The starting design is a 70-residue minibinder that lays one strand along the edge of a sheet in its target, holo-[acyl-carrier-protein] synthase from Eubacteriales, and rests its first helix on that sheet's face. All structures here are computed, and every outcome is a model's prediction of binding, with nothing measured.

Target sequence: MIRGIGIDLLETERIRAALERPGFREKYYTAAELALSPRQLANNFAVKEAVAKAFGFGFRYFGPVEIEVLRDAAGKPYVRLHGRAGKMALRLRIKKVHVSLSDTERHIMAAAVMER

Starting design: SEEERRALIQQIFELLKKAAENAAARGEVDLDFQAEVDPETGKVDSEALKRAMTPEDFARFQELVEELNQ

Computed backbone of the complex, before any changes:
């Protein structure tokens, strides 16, 4: 059963500019994520936003660092939910969080679908 | 089946990608939305998504979500 759907569409340059601000990366990303390229970090930001929207209350109850965005062996994105985000998914009986990521030179699109 | 469900999820993602591409082509680059799904009907209620999709694409998107919720 689908619980929620979220989409985030961003200009790549806005996120790349944000990545250059002092403290931004440490606030939004796990240590594992920080090893990624600036392009991958920008894409992860959009995925975190899409997941927060799919929950239905944004980052009201947890922070973006709690939505960790990883890649499998094929390079396909998936998420791990930590802390309060993980507890919220359990409380809402979320079994799977599907994510999709597409980007161009100028835009990043991320989508999330939550199955209960 | 799990394979069938995964195929339906992929079709949903393709429709969402098409909507985002259309919005970007129109210069609507801050397209932010969420859609609540009625747990009893599978009906999706999102004005932002309706604006981002053609009526045909939204109808197909709704059918896919309802099928997953059966």
């Amino acid at each position: 059963m689908i619980r929620g759907i979220g989409i985030d569409l961003l200009e790549t340059e806005r996120i790349r500019a944000a990545l250059e601000r002092p403290g931004f990366r440490e606030k939004y990303y796990t240590a594992a994520e920080l090893a990624l390229s600036p392009r991958q970090l920008a894409n992860n930001f959009a995925v975190k936003e899409a997941v927060a929207k799919a929950f239905g209350f944004g980052f009201r109850y947890f922070g973006p660092v709690e939505i960790e965005v990883l890649r499998d062996a094929a390079g396909k994105p998936y998420v791990r939910l930590h802390g309060r985000a993980g507890k919220m998914a359990l409380r809402l009986r979320i079994k799977k969080v599907h994510v999709s990521l597409s980007d161009t030179e100028r835009h990043i699109m991320a989508a999330a679908v939550m199955e209960r | 089946s799990e394979e069938e469900r995964r195929a339906l999820i992929q079709q949903i993602f393709e429709l969402l990608k098409k909507a985002a591409e259309n919005a970007a082509a129109r210069g609507e680059v801050d397209l932010d939305f969420q859609a609540e799904v009625d747990p009893e009907t599978g009906k999706v209620d999102s004005e932002a998504l309706k604006r981002a999709m053609t009526p045909e694409d939204f109808a197909r998107f709704q059918e896919l979500v309802e099928e997953l919720n059966q």

Binder strand residues Leu31, Phe33 and Ala35 pair backbone to backbone with target Leu9, Ile7 and Ile5. From the first helix, Phe13 covers target His98 to Ser100 and Ala111 to Val113, while Leu16 meets target Ile7. The third helix gathers around target Ile2 and Ile5. Salt bridges include binder Arg5, Asp30 and Asp32 with target Glu115, Arg14 and Lys53, respectively. Each mutant is compared with the baseline, the best design up to that point, and all changes are in the binder.

The mutant p.Phe13Leu + p.Leu16Phe scores far below the baseline. Leu13 covers less of the sheet than phenylalanine, while Phe16 spreads from target Ile7 to Ile5, Ala111 and Val113. The third helix loses some of its hold on target Ile2, so the new ring may be displacing the binder, though this pair cannot separate the two changes.

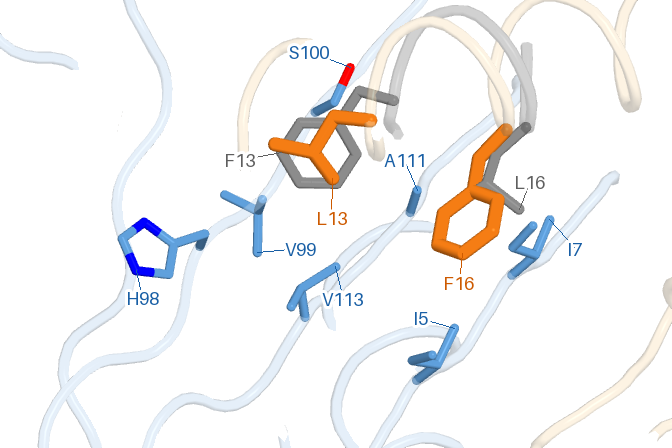
p.Phe13Leu + p.Leu16Phe near target Ile5, Ile7, Ser100, Ala111 and Val113, with old side chains gray, new ones orange and target residues blue. The close-ups each come from a single predicted structure, whose polar contacts are dashed; the text goes by what most predictions agree on, which may be fewer bonds.

With p.Arg5Asn + p.Leu16Trp + p.Phe61Asp, the predicted loss is large. The salt bridge to target Glu115 becomes a hydrogen bond, Trp16 extends beyond target Ile7 to Ile5, Ala111 and Val113, and Asp61 gives up a hydrophobic contact with target Ile5. Any of these could be costly, but an aromatic at position 16 again accompanies a steep fall.

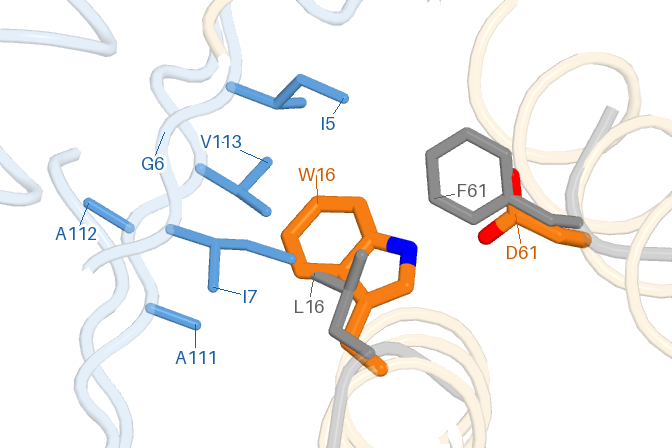
p.Leu16Trp + p.Phe61Asp with target Ile5, Ile7, Ala111 and Val113.

The strand mutant p.Glu36Arg scores level with the baseline. Neither side chain holds a lasting contact with the target, which probably explains why reversing the charge matters so little.

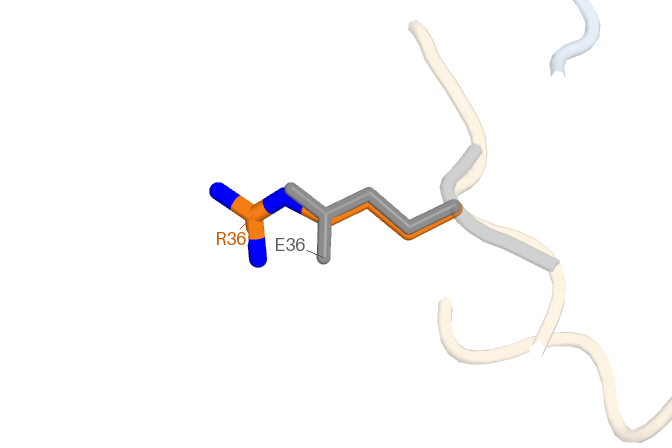
p.Glu36Arg, with no target residue near enough to draw.

Next, p.Ile9Ser + p.Pro39Tyr is expected to be a much weaker binder. In the first helix, Ile9 leans on target His98, which the small, polar serine only grazes. Tyr39 reaches target Arg3, but removing proline may loosen its loop, so either change could be responsible.

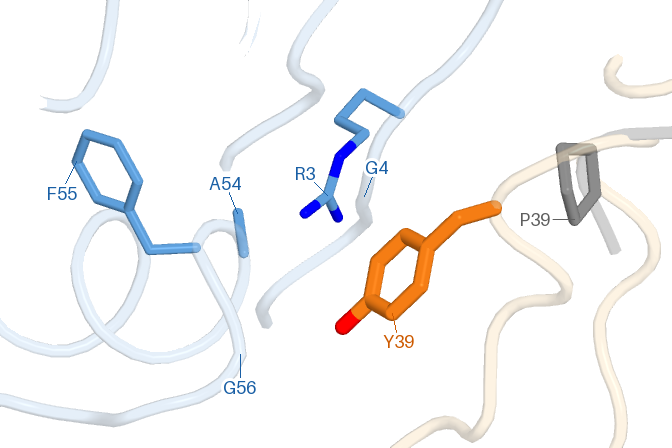
p.Pro39Tyr near target Arg3, Phe55 and Gly56, with the old binder laid onto the new pose.

For p.Phe33Tyr + p.Leu68Ile, the prediction hardly moves. Tyr33 keeps the backbone pairing and side-chain contact with target Ile7, and Ile68 still meets target Ile2. Both swaps are conservative and appear to do the same jobs as before.

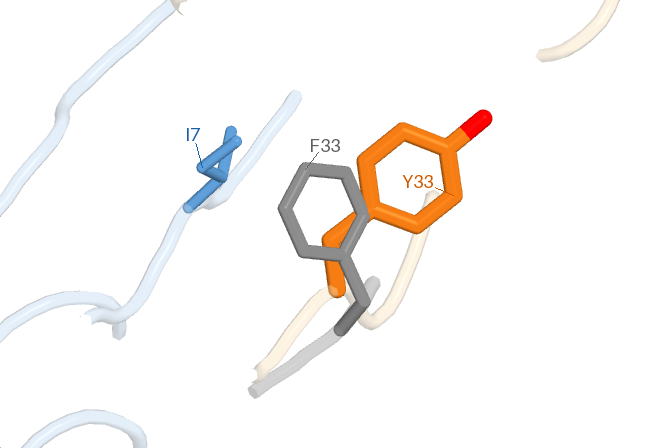
p.Phe33Tyr beside target Ile7.

The strand mutant p.Asp32Gly + p.Phe33Ile brings a predicted gain and becomes the baseline. Glycine gives up the salt bridge to target Lys53, but also removes a negative charge from beside target Asp8. Ile33, a branched residue well suited to strands, keeps both kinds of contact with target Ile7, and binder Leu16 now reaches target Ile5. Less repulsion and a closer fit are both plausible explanations.

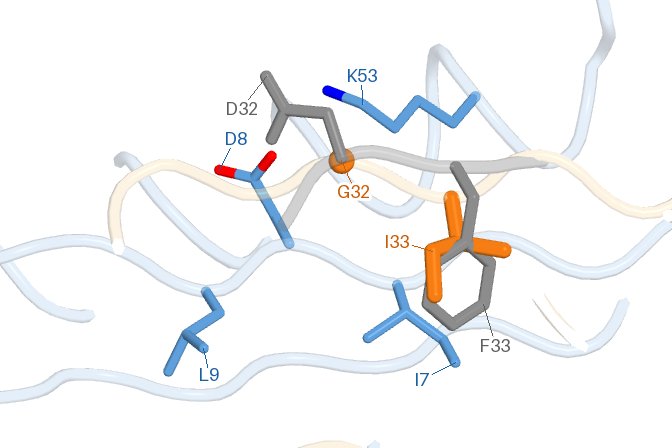
p.Asp32Gly + p.Phe33Ile with target Ile7, Asp8, Leu9 and Lys53.

Against this new baseline, p.Glu2Asp + p.Asp30Phe + p.Gln34Asp scores lower. The shorter Asp2 loses the salt bridge to target Lys96. Phe30 trades a salt bridge to target Arg14 and a backbone bond to target Leu9 for contact with target Leu10, while Asp34 stays against target Lys53 but leaves Gly56. The lost polar links may outweigh the added hydrophobic contact.

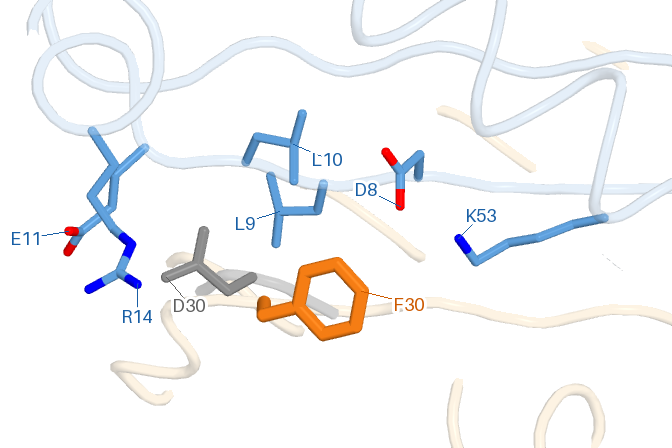
p.Asp30Phe with target Leu9, Leu10, Glu11 and Arg14.

At the end of the strand, p.Val37Pro leaves the prediction essentially unchanged. Proline keeps valine's contact with target Ile2 but not Arg3, which instead forms a salt bridge with binder Glu36. The two effects may offset each other.

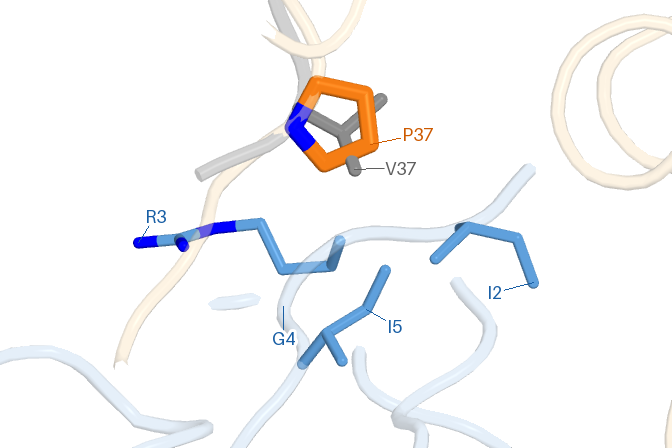
p.Val37Pro with target Ile2, Arg3 and Ile5.

The mutant p.Ile33Phe + p.Lys43Leu is expected to be a weaker binder. The restored Phe33 still pairs with target Ile7, but binder Gln34 slips off target Gly56 and binder Val37 off target Arg3. Position 43 stays clear of the target in both forms. This suggests that isoleucine seats the strand better, although Leu43 could be affecting the binder's own fold.

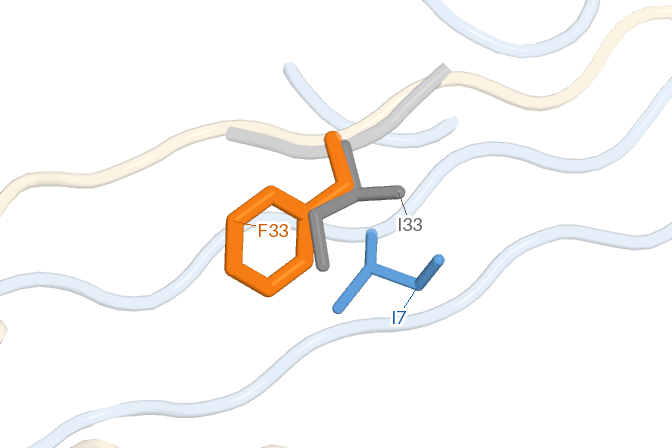
p.Ile33Phe beside target Ile7.

A predicted loss comes with p.Ala23Val + p.Val37Phe. Val23 presses on target Leu9, which alanine only brushes, and Phe37 shifts from target Ile2 and Arg3 to Met1 and Ile2. Meanwhile the side chains of binder Leu31 and Asn69 lose their contacts with those same target residues, Leu9 and Ile2. The added bulk seems to displace existing partners.

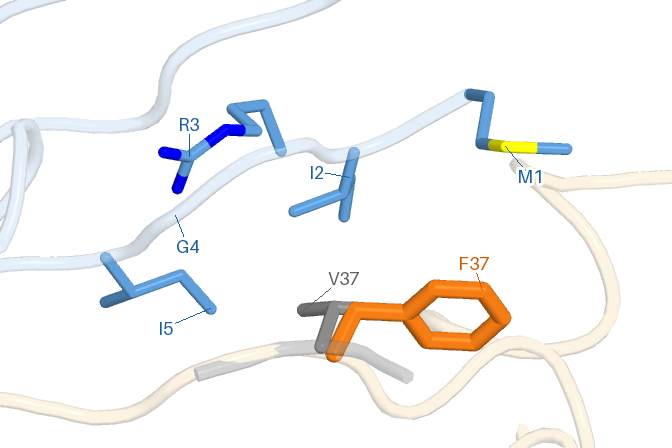
p.Val37Phe with target Met1, Ile2 and Arg3.

The mutant p.Gln11Glu + p.Gly32Pro + p.Ala48Val falls far below the baseline. Positions 11 and 48 have no regular target partner before or after. Proline at 32 lacks an amide hydrogen and constrains the backbone, and neighboring Leu31 loses its pairing with target Leu9. A distorted strand is the likeliest cause, though proline is not tested alone.

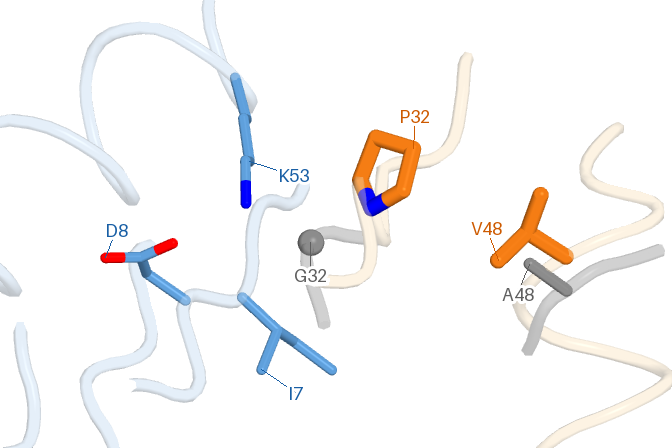
p.Gly32Pro + p.Ala48Val, shown with target Ile7, Asp8 and Lys53.

On its own, p.Ala35Phe scores below the baseline. It keeps the backbone bond to target Ile5 and adds a ring against that residue, but binder Leu16 loses Ile5 and binder Gln34 loses target Gly56. The ring probably competes for space that is already well filled.

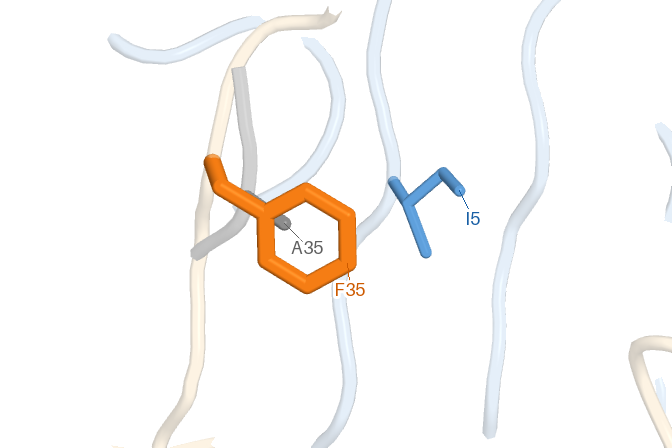
p.Ala35Phe beside target Ile5.

For p.Ile9Leu + p.Phe13His + p.Asp30Ser, the result is a predicted loss. Leu9 of the binder keeps the contact with target His98. His13 covers most of phenylalanine's patch and hydrogen-bonds to target Ser100, but puts a polar ring against target Ala111 and Val113. Ser30 loses the links to target Arg14 and the backbone of target Leu9. Either polar change could account for the drop.

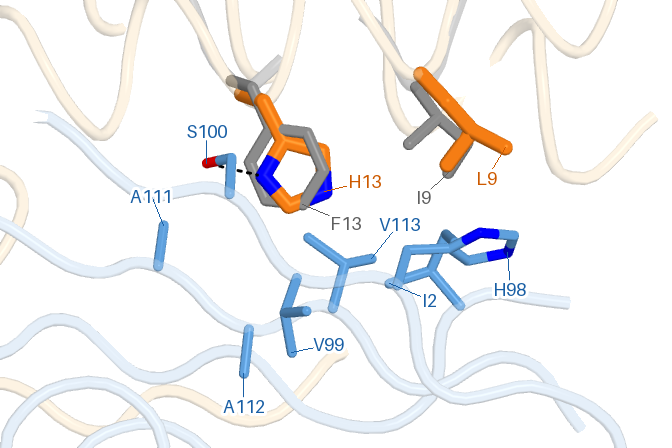
p.Ile9Leu + p.Phe13His with target His98, Ser100, Ala111 and Val113.

In the first helix, p.Arg6Ile scores about the same as the baseline. Neither residue engages the target consistently, so there seems to be little to gain or lose here.

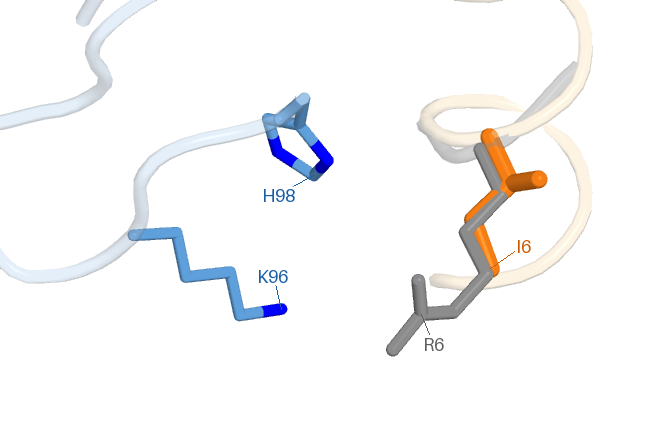
p.Arg6Ile near target Lys96 and His98.

The single change p.Phe13Leu is expected to make a stronger binder and is carried forward. Leucine now covers the same target residues as phenylalanine, His98 to Ser100 and Ala111 to Val113, while binder Lys17 gains a hydrogen bond to target Ser100 and contact with Leu101. The smaller side chain may let the helix settle closer, and the gain comes even though binder Glu2 loses its salt bridge to target Lys96. This casts suspicion on Phe16 in the first mutant, although the strand has changed since then.

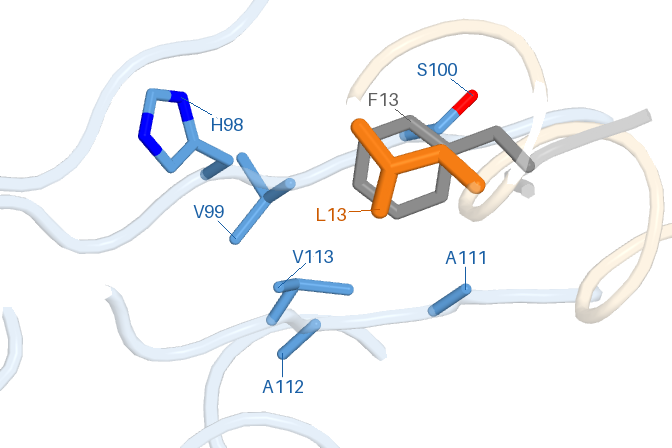
p.Phe13Leu with target His98, Val99, Ser100, Ala111 and Val113.

The loop mutant p.Glu28Lys shows no clear predicted gain or loss. Where glutamate only skims target Leu9 and His107, Lys28 makes a backbone hydrogen bond to His107, and binder Val29 pairs with target Glu11. The contacts do not explain why these additions bring no benefit.

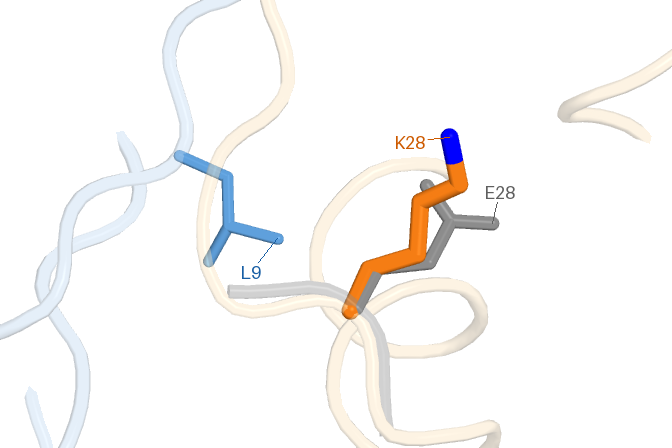
p.Glu28Lys near target Leu9.

The mutant p.Ala20Met + p.Ala24Leu + p.Asp30Asn scores above the baseline and replaces it. Ala20 reaches only target Met109, whereas the long, flexible methionine also spans target Ile7, Leu9 and Ala110. Leu24 keeps alanine's contact with target His107 but not Leu9. Asn30 exchanges the salt bridge to target Arg14 for hydrogen bonds to both Arg14 and Glu11, which suits a site holding opposite charges. Better hydrophobic filling and a neutral polar partner may both help, but their shares are unknown.

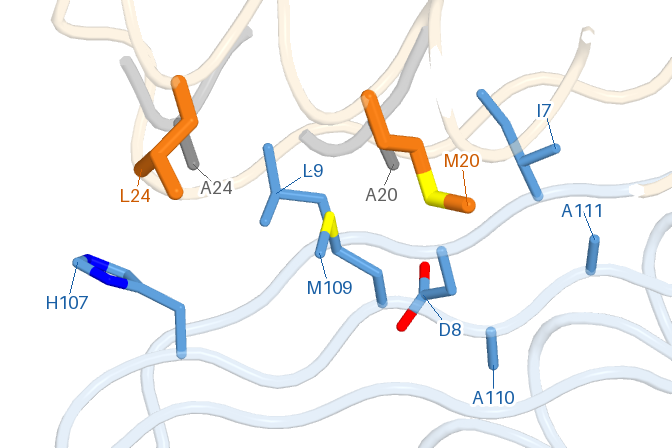
p.Ala20Met + p.Ala24Leu with target Ile7, Leu9, His107, Met109 and Ala110.

On this background, p.Glu36Arg scores on a par with the baseline. Unlike glutamate, arginine lies against target Arg3, at the price of bringing like charges together. Binder Val37 gains a backbone bond to that arginine but loses target Ile5, and binder Val65 loses target Ile2. These shifts may cancel, and the change is not kept.

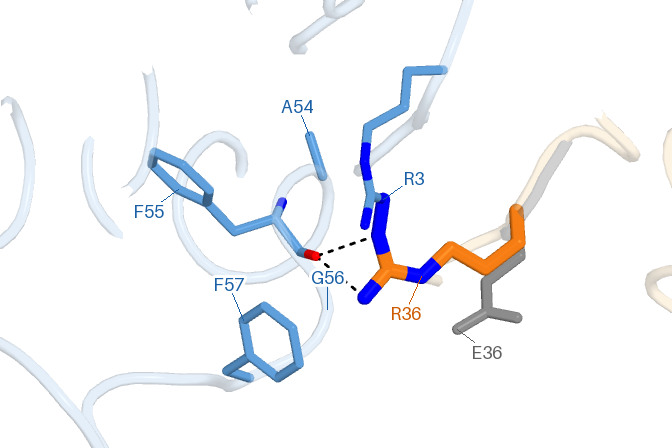
p.Glu36Arg with target Arg3, Phe55 and Gly56.

The best design overall is therefore p.Phe13Leu + p.Ala20Met + p.Ala24Leu + p.Asp30Asn + p.Asp32Gly + p.Phe33Ile. It scores far above the starting design, and its interface is predicted with confidence.

Final design: SEEERRALIQQILELLKKAMENALARGEVNLGIQAEVDPETGKVDSEALKRAMTPEDFARFQELVEELNQ

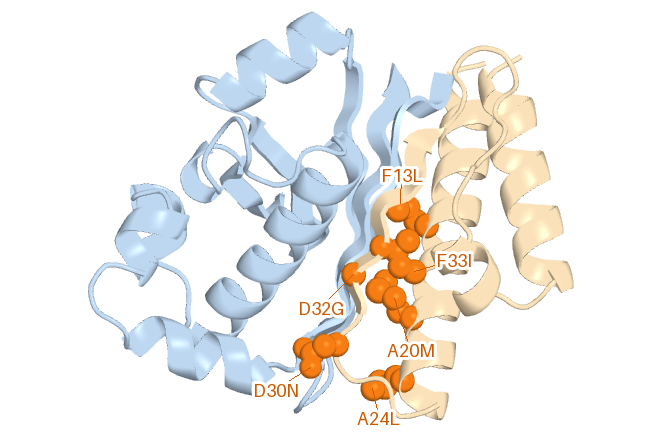
The final complex, with the target pale blue, the binder pale orange and side chains that differ from the start as orange spheres.

For this target, the predictions favor an unbroken binder strand in which positions 31, 33 and 35 pair with target Leu9, Ile7 and Ile5. They prefer isoleucine at 33 and alanine at 35, with glycine accepted at 32. On the sheet's face they favor aliphatic side chains: Leu13 over target Ser100, Ala111 and Val113, Leu16 over target Ile5 and Ile7, and Met20 reaching from target Ile7 to Met109. Binder Ile9 and Leu24 flank these at target His98 and His107, and Val37 and the third helix cover target Ile2 and Ile5. At the polar edges, the favored design has Asn30 bonding to target Glu11 and Arg14, and Arg5 opposite target Glu115.

The predictions disfavor aromatic bulk at binder positions 16, 35 and 37, proline at 32, and losing the link from position 30 to target Arg14, while changes at 6, 28 and 36 make little difference. Of the gains and losses, only those from Leu13 and Phe35 come from single changes, so the other preferences are less certain. Throughout, added contact tends to help only when the neighboring strand and helix can stay seated.